Researcher: Which surface does the binder cover? The target is an abortive infection family protein from Gammaproteobacteria, possibly a single domain, and the design is a 66-residue minibinder.

Target sequence: MADADSLLVSSGAPSVIDRIHTAMHGFLKAACKEAGVILPEGATLTQTYKALRTQHPALKLLGEHDGEIGRILASFAAVLDALNTLRNHGSVAHPNDKLIEVAEGSLVVNATRTIFHYLSQKLSL

Starting binder: MKKPTEKELIKAMKKMTFEEFEKEYVNSGLITKKEQFDAFVEFMDEVGYESPYKLKDAQKMLSKFL

Predicted complex (target, then binder):
Amino acid sequence: MADADSLLVSSGAPSVIDRIHTAMHGFLKAACKEAGVILPEGATLTQTYKALRTQHPALKLLGEHDGEIGRILASFAAVLDALNTLRNHGSVAHPNDKLIEVAEGSLVVNATRTIFHYLSQKLSL
Amino acid sequence: MKKPTEKELIKAMKKMTFEEFEKEYVNSGLITKKEQFDAFVEFMDEVGYESPYKLKDAQKMLSKFL
Repeated sequence: MADADSLLVSSGAPSVIDRIHTAMHGFLKAACKEAGVILPEGATLTQTYKALRTQHPALKLLGEHDGEIGRILASFAAVLDALNTLRNHGSVAHPNDKLIEVAEGSLVVNATRTIFHYLSQKLSL
Repeated sequence: MKKPTEKELIKAMKKMTFEEFEKEYVNSGLITKKEQFDAFVEFMDEVGYESPYKLKDAQKMLSKFL
């Protein structure tokens, strides 16, 4: 079984975080490319999401009728920024590295799944 | 036939569609879905925005993972 939950159990949170970050980044870049959204060279995961959210026709107007939905979408940027930070720490050796526990790994997986499913729906995927 | 390395899978992904890759490598039994996903992740890291894969193909891969 190759899903994120299986990877979390078999290989630990750092492995799943790295895979989710890279896959989500690629997905958002593909969404930007299809929509004609131009990205700066080296755009981070968060920068890619923000560019997509602000410029994609299906996403860019949501704040006017649904202020609370707009707040949730802005919060997704913070979630993705945290994912990027966790990925970076997981790739750096530390004398007393503490591995992210299963519960925190599950939190990250579930948060990313939520963002991914919403975007898939709004982008008609 | 010998099992392709991840490097060979990434090279194949650069030159064919997602559907062609699945038929040649996954449906054939040469690699598992886990191996496809692992290679896909490294492929997207390498080619990023310039990937020949369509948005719907990226969604399919991530949908199976998430």

Modeller: Its third and fourth helices and adjoining loops cover a largely helical face, including target Arg19, Phe27 and Phe116. All structures and binding effects here are computed, not measured, and may be mistaken.

Researcher: What happens with binder mutations p.Lys34Asp, p.Asp38Glu, p.Val41Leu and p.Ala58Ile?

Modeller: They come out far ahead in the prediction. In helix 3, Asp34 gains a hydrogen bond to the target's Ala2 backbone, the longer Glu38 forms a salt bridge with target Arg19, and Leu41 extends to target Ala23. Ile58, in helix 4, only grazes the target. The credit cannot be divided, and all four carry forward.

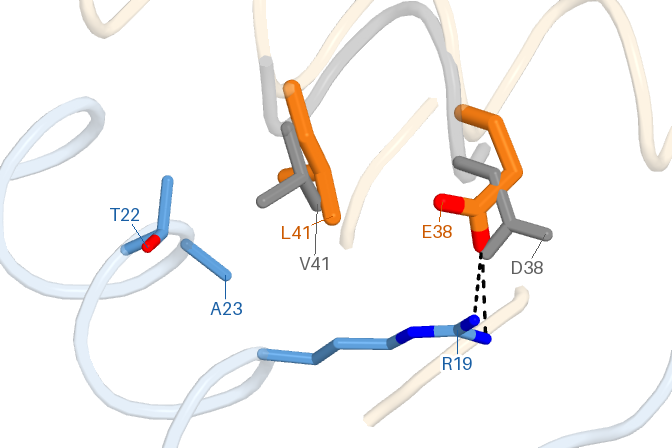
Binder p.Val41Leu and p.Asp38Glu beside target Arg19, Thr22 and Ala23, with old side chains gray, new ones orange and target residues blue. Each close-up shows one of several predicted models, with close polar atoms joined by dashes; some don't hold up in repeat predictions, and the text doesn't count them.

Researcher: From there, what about p.Leu55Asn with p.Leu66Asp?

Modeller: Computed binding drops sharply, and the binder cannot be placed reliably. Leu55 in helix 4 normally covers target Phe27, Ala30 and Ala31, while terminal Leu66 meets target Ile20 and Phe116. Polar replacements probably suit these greasy patches poorly.

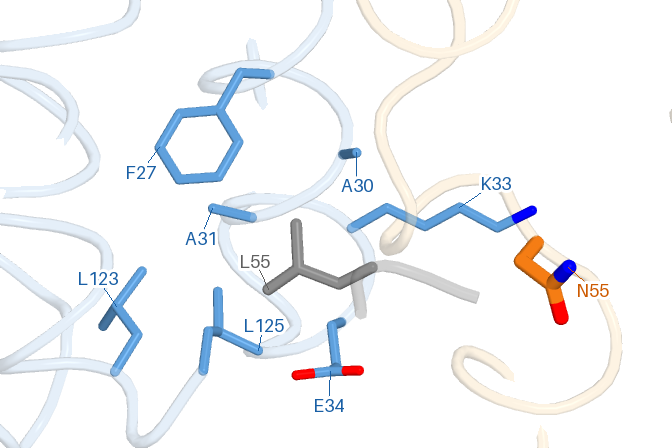
Binder p.Leu55Asn, overlaid on the earlier pose, near target Phe27, Ala30 and Ala31.

Researcher: And p.Phe37Tyr, p.Leu41Val and p.Phe65Leu?

Modeller: The modelled interaction gets weaker. Tyr37 keeps its contact with target Met1, but Val41 loses target Ala23, and Leu65, ending helix 4, loses target Asp3 and Leu7. The smaller side chains seem to cover too little.

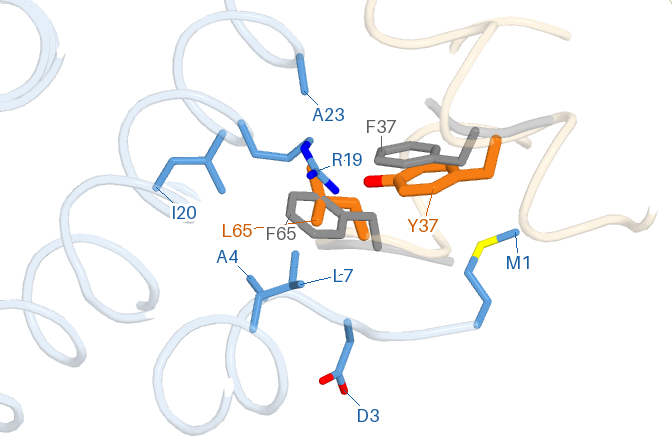
Binder p.Phe65Leu and p.Phe37Tyr with target Met1, Asp3 and Leu7.

Researcher: How do p.Asp34Glu and p.Met44Phe fare?

Modeller: They come out behind in the prediction. Glu34 hydrogen-bonds to the target backbone at Met1 instead of Ala2, and Phe44 meets target Gly26 as methionine does. These similar contacts leave the decline unexplained.

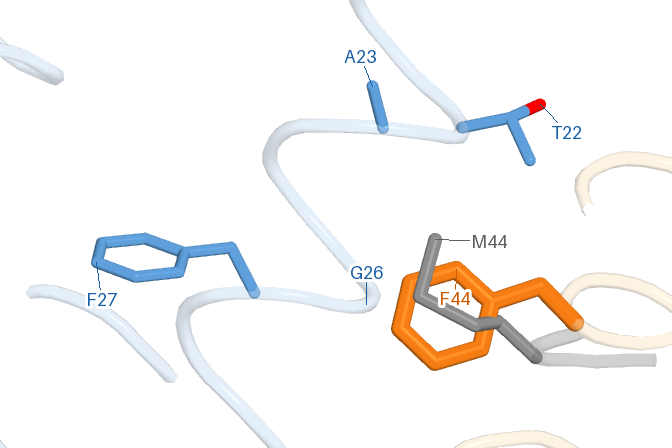
Binder p.Met44Phe near target Gly26 and Phe27.

Researcher: Next, p.Gly48Gln and p.Ser63Trp?

Modeller: Computed binding goes up. Ser63 in helix 4 meets only target Phe116, whereas tryptophan's broad ring also reaches His117. That plausibly helps, although loop residue Gln48 finds no stable partner and binder Tyr49 loses some contacts. Both mutations enter the best design so far.

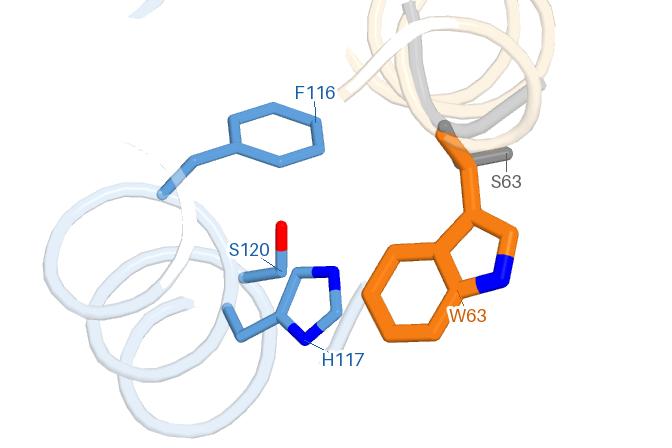
Binder p.Ser63Trp beside target Phe116, His117 and Ser120.

Researcher: On that design, what do p.Leu55Glu, p.Gln59Leu and p.Phe65Leu do?

Modeller: They are predicted to impair binding greatly, leaving no dependable arrangement. Glu55 would bring charge to a nonpolar patch, and Leu59 cannot make Gln59's side-chain hydrogen bond with target Ser120. Either could matter, as could losing the ring at 65.

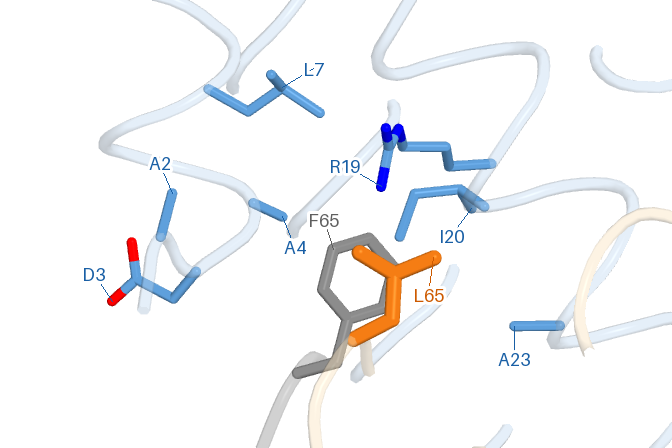
Binder p.Phe65Leu near target Ala4, Leu7 and Ile20.

Researcher: What about p.Asp34Ser, p.Leu55Phe and p.Lys64Tyr?

Modeller: This step falls far behind in the prediction. Ser34 trades contact with target Met1 for a hydrogen bond to Ala2's backbone, and position 64 stays peripheral. Phe55 meets target Leu123 instead of Leu125, which binder Gln59 also loses, so the ring may disturb the local fit.

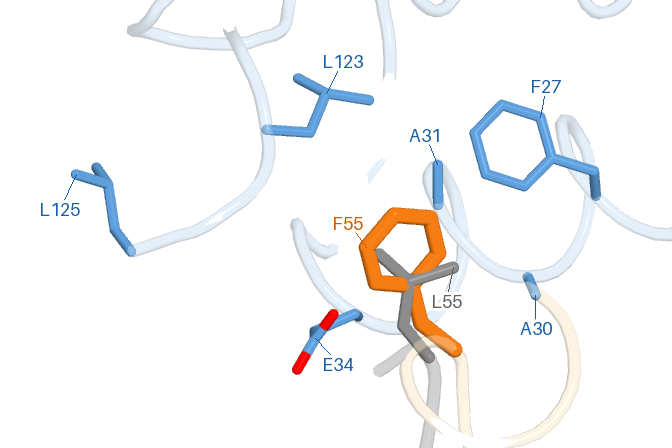
Binder p.Leu55Phe among target Phe27, Leu123 and Leu125.

Researcher: And p.Asp34Glu, p.Leu41Val and p.Trp63Lys together?

Modeller: The modelled interaction gets much weaker, with no trustworthy placement. Valine offers less reach toward target Ala23, and lysine replaces the ring against target Phe116 and His117 with a flexible, charged chain. Each mutation's share is unknown.

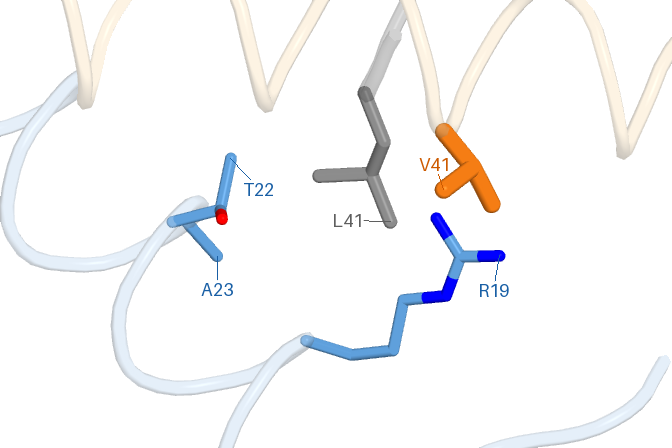
Binder p.Leu41Val, overlaid on the earlier pose, beside target Arg19, Thr22 and Ala23.

Researcher: Suppose the step is p.Asp45Glu, p.Gln59His and p.Leu62His?

Modeller: Computed binding falls steeply, and the geometry is uncertain. Leu62 in helix 4 normally lies against target Ala23, Phe27 and Phe116, where polar histidine may be costly to bury. The contacts of Gln59, and of Asp45 with target Thr22, are also at stake.

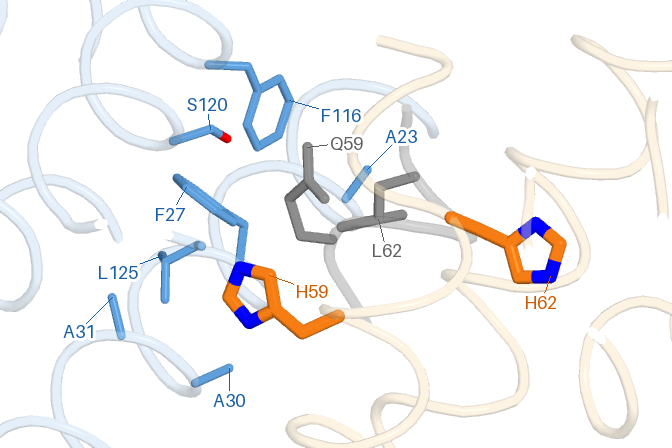
Binder p.Gln59His and p.Leu62His near target Phe27, Phe116 and Ser120.

Researcher: How does p.Leu55Phe do alongside p.Phe65Ile?

Modeller: The pair is predicted to impair binding severely. Phe55 again misses target Leu125. Ile65 keeps the backbone hydrogen bond to target Ala4 but loses Leu7, Ile20 and Ala23, suggesting that hydrophobicity needs the right shape.

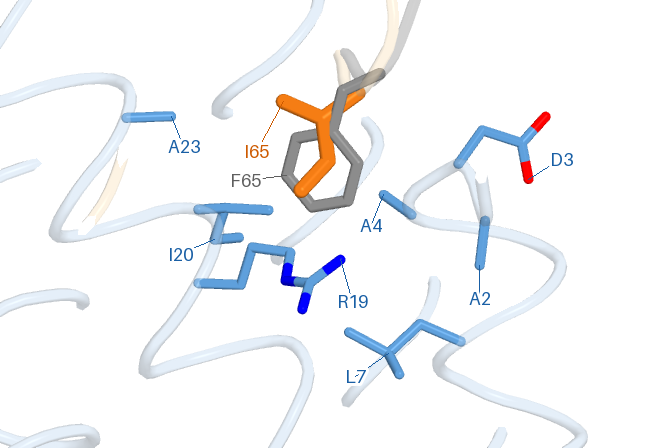
Binder p.Phe65Ile near target Ala4, Leu7 and Ile20.

Researcher: What about p.Ala39Leu with p.Trp63Ser?

Modeller: They come out far behind in the prediction. Position 39 in helix 3 has no lasting target contact either way, while Ser63 gives up target His117. The lost ring is the likelier cause, though Leu39 could affect the binder's fold.

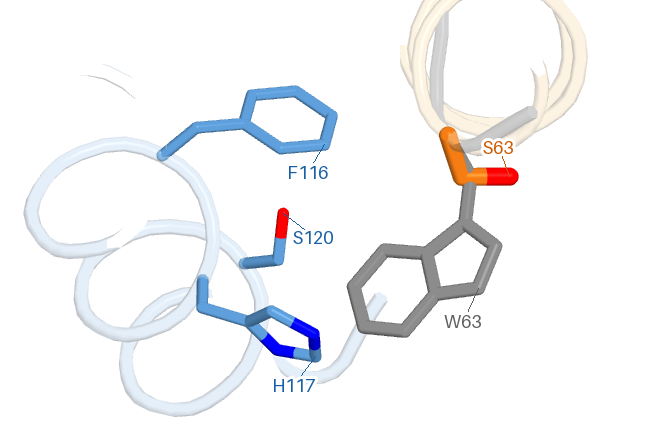
Binder p.Trp63Ser beside target Phe116 and His117.

Researcher: Next, p.Asp45Leu, p.Lys56Tyr, p.Gln59Tyr and p.Leu66Asp?

Modeller: Computed binding goes down heavily, and no reliable complex emerges. Tyr59 may crowd glutamine's site between target Phe27 and Ser120, and Asp66 would put charge beside target Ile20 and Phe116. The other two mutations could contribute.

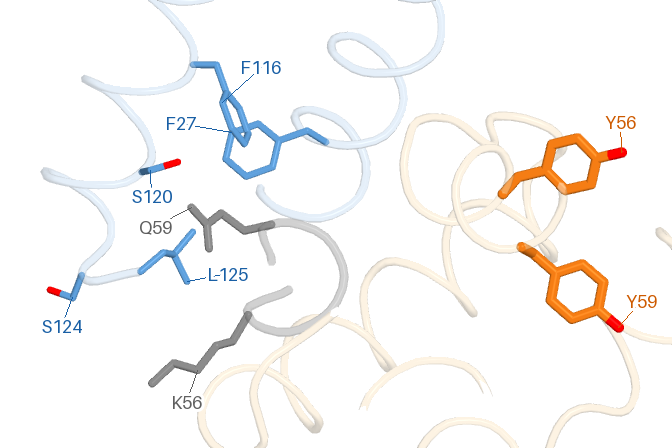
Binder p.Gln59Tyr and p.Lys56Tyr, overlaid on the earlier pose, near target Phe27, Ser120 and Leu125.

Researcher: And p.Ala39Leu, p.Tyr49Ile and p.Trp63Ser?

Modeller: Again the modelled interaction is much weaker. Loop residue 49 exchanges contact with target Lys29 for a backbone hydrogen bond to target Lys33. That apparently cannot offset the other mutations, with Ser63 once more missing target His117.

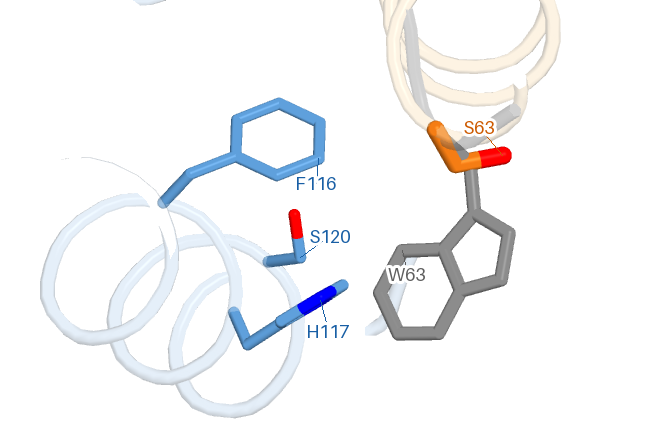
Binder p.Trp63Ser near target Phe116, His117 and Ser120.

Researcher: At the binder's tail, what about p.Lys64Met, p.Phe65Tyr and p.Leu66Pro?

Modeller: The prediction puts them far behind. Neither Met64 nor Tyr65 holds a stable contact. Pro66 loses target Ile20, Phe116 and the backbone hydrogen bond to Arg113. Proline's constrained backbone or tyrosine's hydroxyl may dislodge the tail.

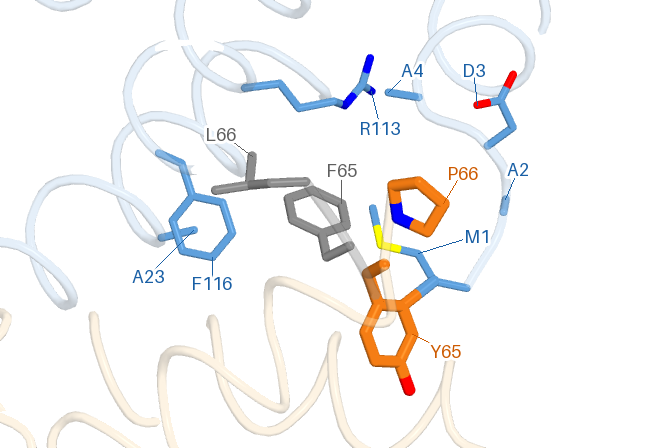
Binder p.Phe65Tyr and p.Leu66Pro with target Ala4, Arg113 and Phe116.

Researcher: How about p.Met44Lys, p.Glu50Gln, p.Ser51Ala and p.Lys56Glu?

Modeller: Computed binding drops a long way. Lys44 loses methionine's contact with target Gly26, and neutral Gln50 loses the salt bridge to target Lys33; both losses plausibly matter. Ala51 and Glu56 replace residues that only brush the target.

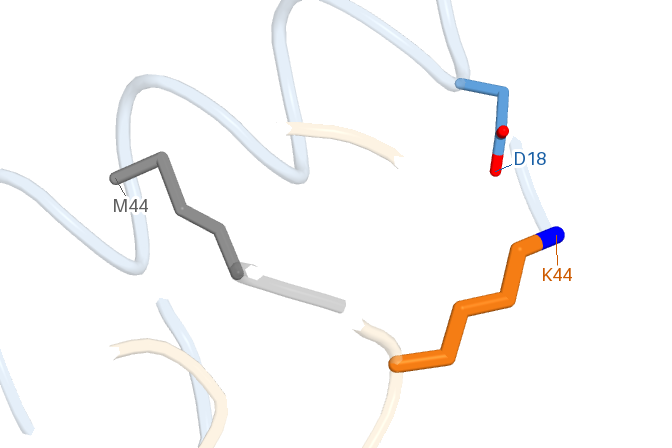
Binder p.Met44Lys and target Asp18, with the earlier binder overlaid on the new pose.

Researcher: What do p.Asp34Trp, p.Gln48Gly and p.Ser51Asn do?

Modeller: They are predicted to improve binding. Trp34 keeps target Met1 and adds Leu7, nonpolar partners suited to its ring. Asn51's backbone hydrogen-bonds to target Lys33, and with Gly48 restored, binder Tyr49 regains target Cys32 and Lys33. Any of these could help, and all three mutations join the best design so far.

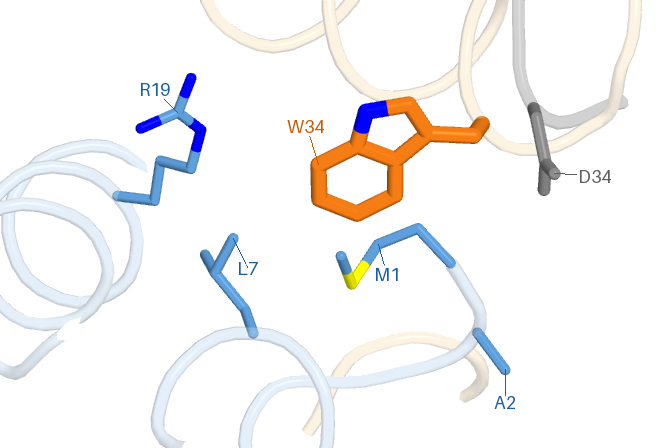
Binder p.Asp34Trp beside target Met1 and Leu7.

Researcher: From that design, p.Leu41Val with p.Phe65Trp?

Modeller: The modelled interaction weakens greatly. Val41 retains only target Thr22, losing Arg19 and Ala23. Trp65 keeps most of phenylalanine's partners but also loses Arg19, so poorer coverage of that arginine may be responsible.

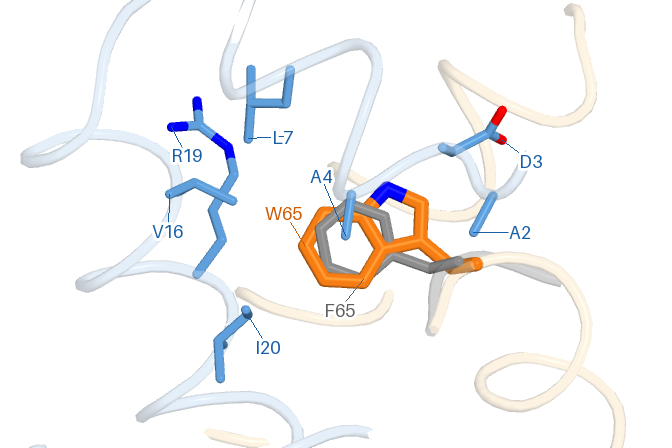
Binder p.Phe65Trp near target Leu7, Arg19 and Ile20.

Researcher: And p.Glu38Thr, p.Tyr49Gln, p.Leu55Met and p.Leu66Asn?

Modeller: Computed binding goes far down, with the binder's position unresolved. Threonine cannot form the salt bridge to target Arg19, Gln49 lacks the ring that meets target Cys32 and Leu39, and Asn66 is polar. Met55 cannot be judged separately.

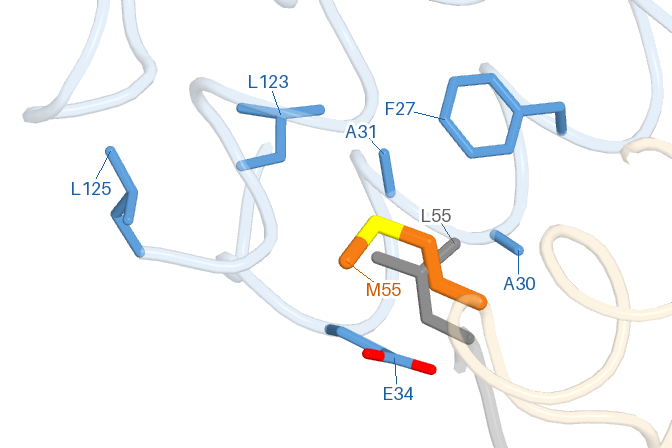
Binder p.Leu55Met among target Phe27, Ala30 and Leu125.

Researcher: What about p.Met44Glu, p.Glu50Gly, p.Lys64Arg and p.Phe65Leu?

Modeller: This variant lands far behind in the prediction. Glu44 loses target Gly26, and Leu65 keeps only its backbone hydrogen bond to target Ala4. Positions 50 and 64 contribute little contact before or after, so lost nonpolar packing is the likelier explanation.

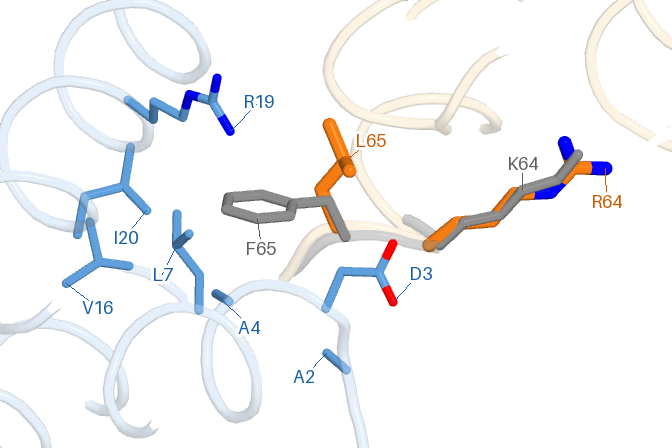
Binder p.Phe65Leu and p.Lys64Arg near target Asp3, Ala4 and Leu7.

Researcher: Which design is best overall?

Modeller: The one carrying p.Lys34Trp, p.Asp38Glu, p.Val41Leu, p.Ser51Asn, p.Ala58Ile and p.Ser63Trp. It comes out far ahead of the start in the prediction, with a confidently modelled interface.

Final binder: MKKPTEKELIKAMKKMTFEEFEKEYVNSGLITKWEQFEAFLEFMDEVGYENPYKLKDIQKMLWKFL

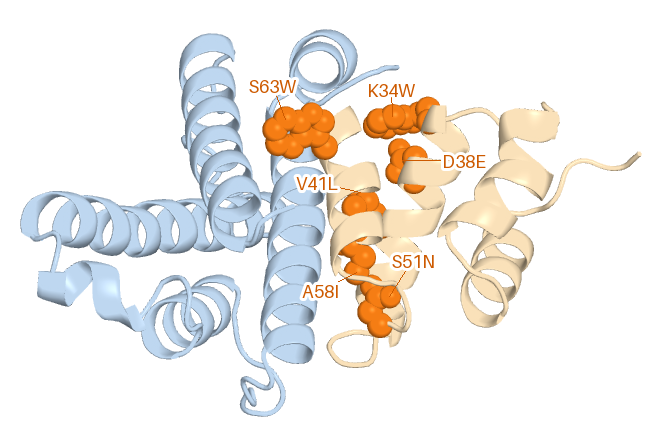
The final complex, with the target pale blue, the binder pale orange and side chains differing from the start as orange spheres.

Researcher: So what does this target want from a binder?

Modeller: The predictions favor a closely fitted nonpolar face, though mutations always come in groups, so individual preferences are inferences. Binder Leu55 and Leu62 cover target Phe27, while Phe65 and Leu66 cover target Ile20. Leu41 reaches target Ala23, and Met44 lies over target Gly26. Large rings suit the edges: Trp34 by target Met1 and Leu7, Tyr49 by target Cys32, and Trp63 by target Phe116 and His117.

Polar groups are favored where they have partners, as binder Glu38 does in target Arg19, and Gln59 in target Ser120. The predictions argue against polar or charged residues at binder positions 44, 55, 62 and 66, shrinking 41 or 63, proline at 66, and replacing Leu55, Gln59 or Phe65, even with other hydrophobic residues.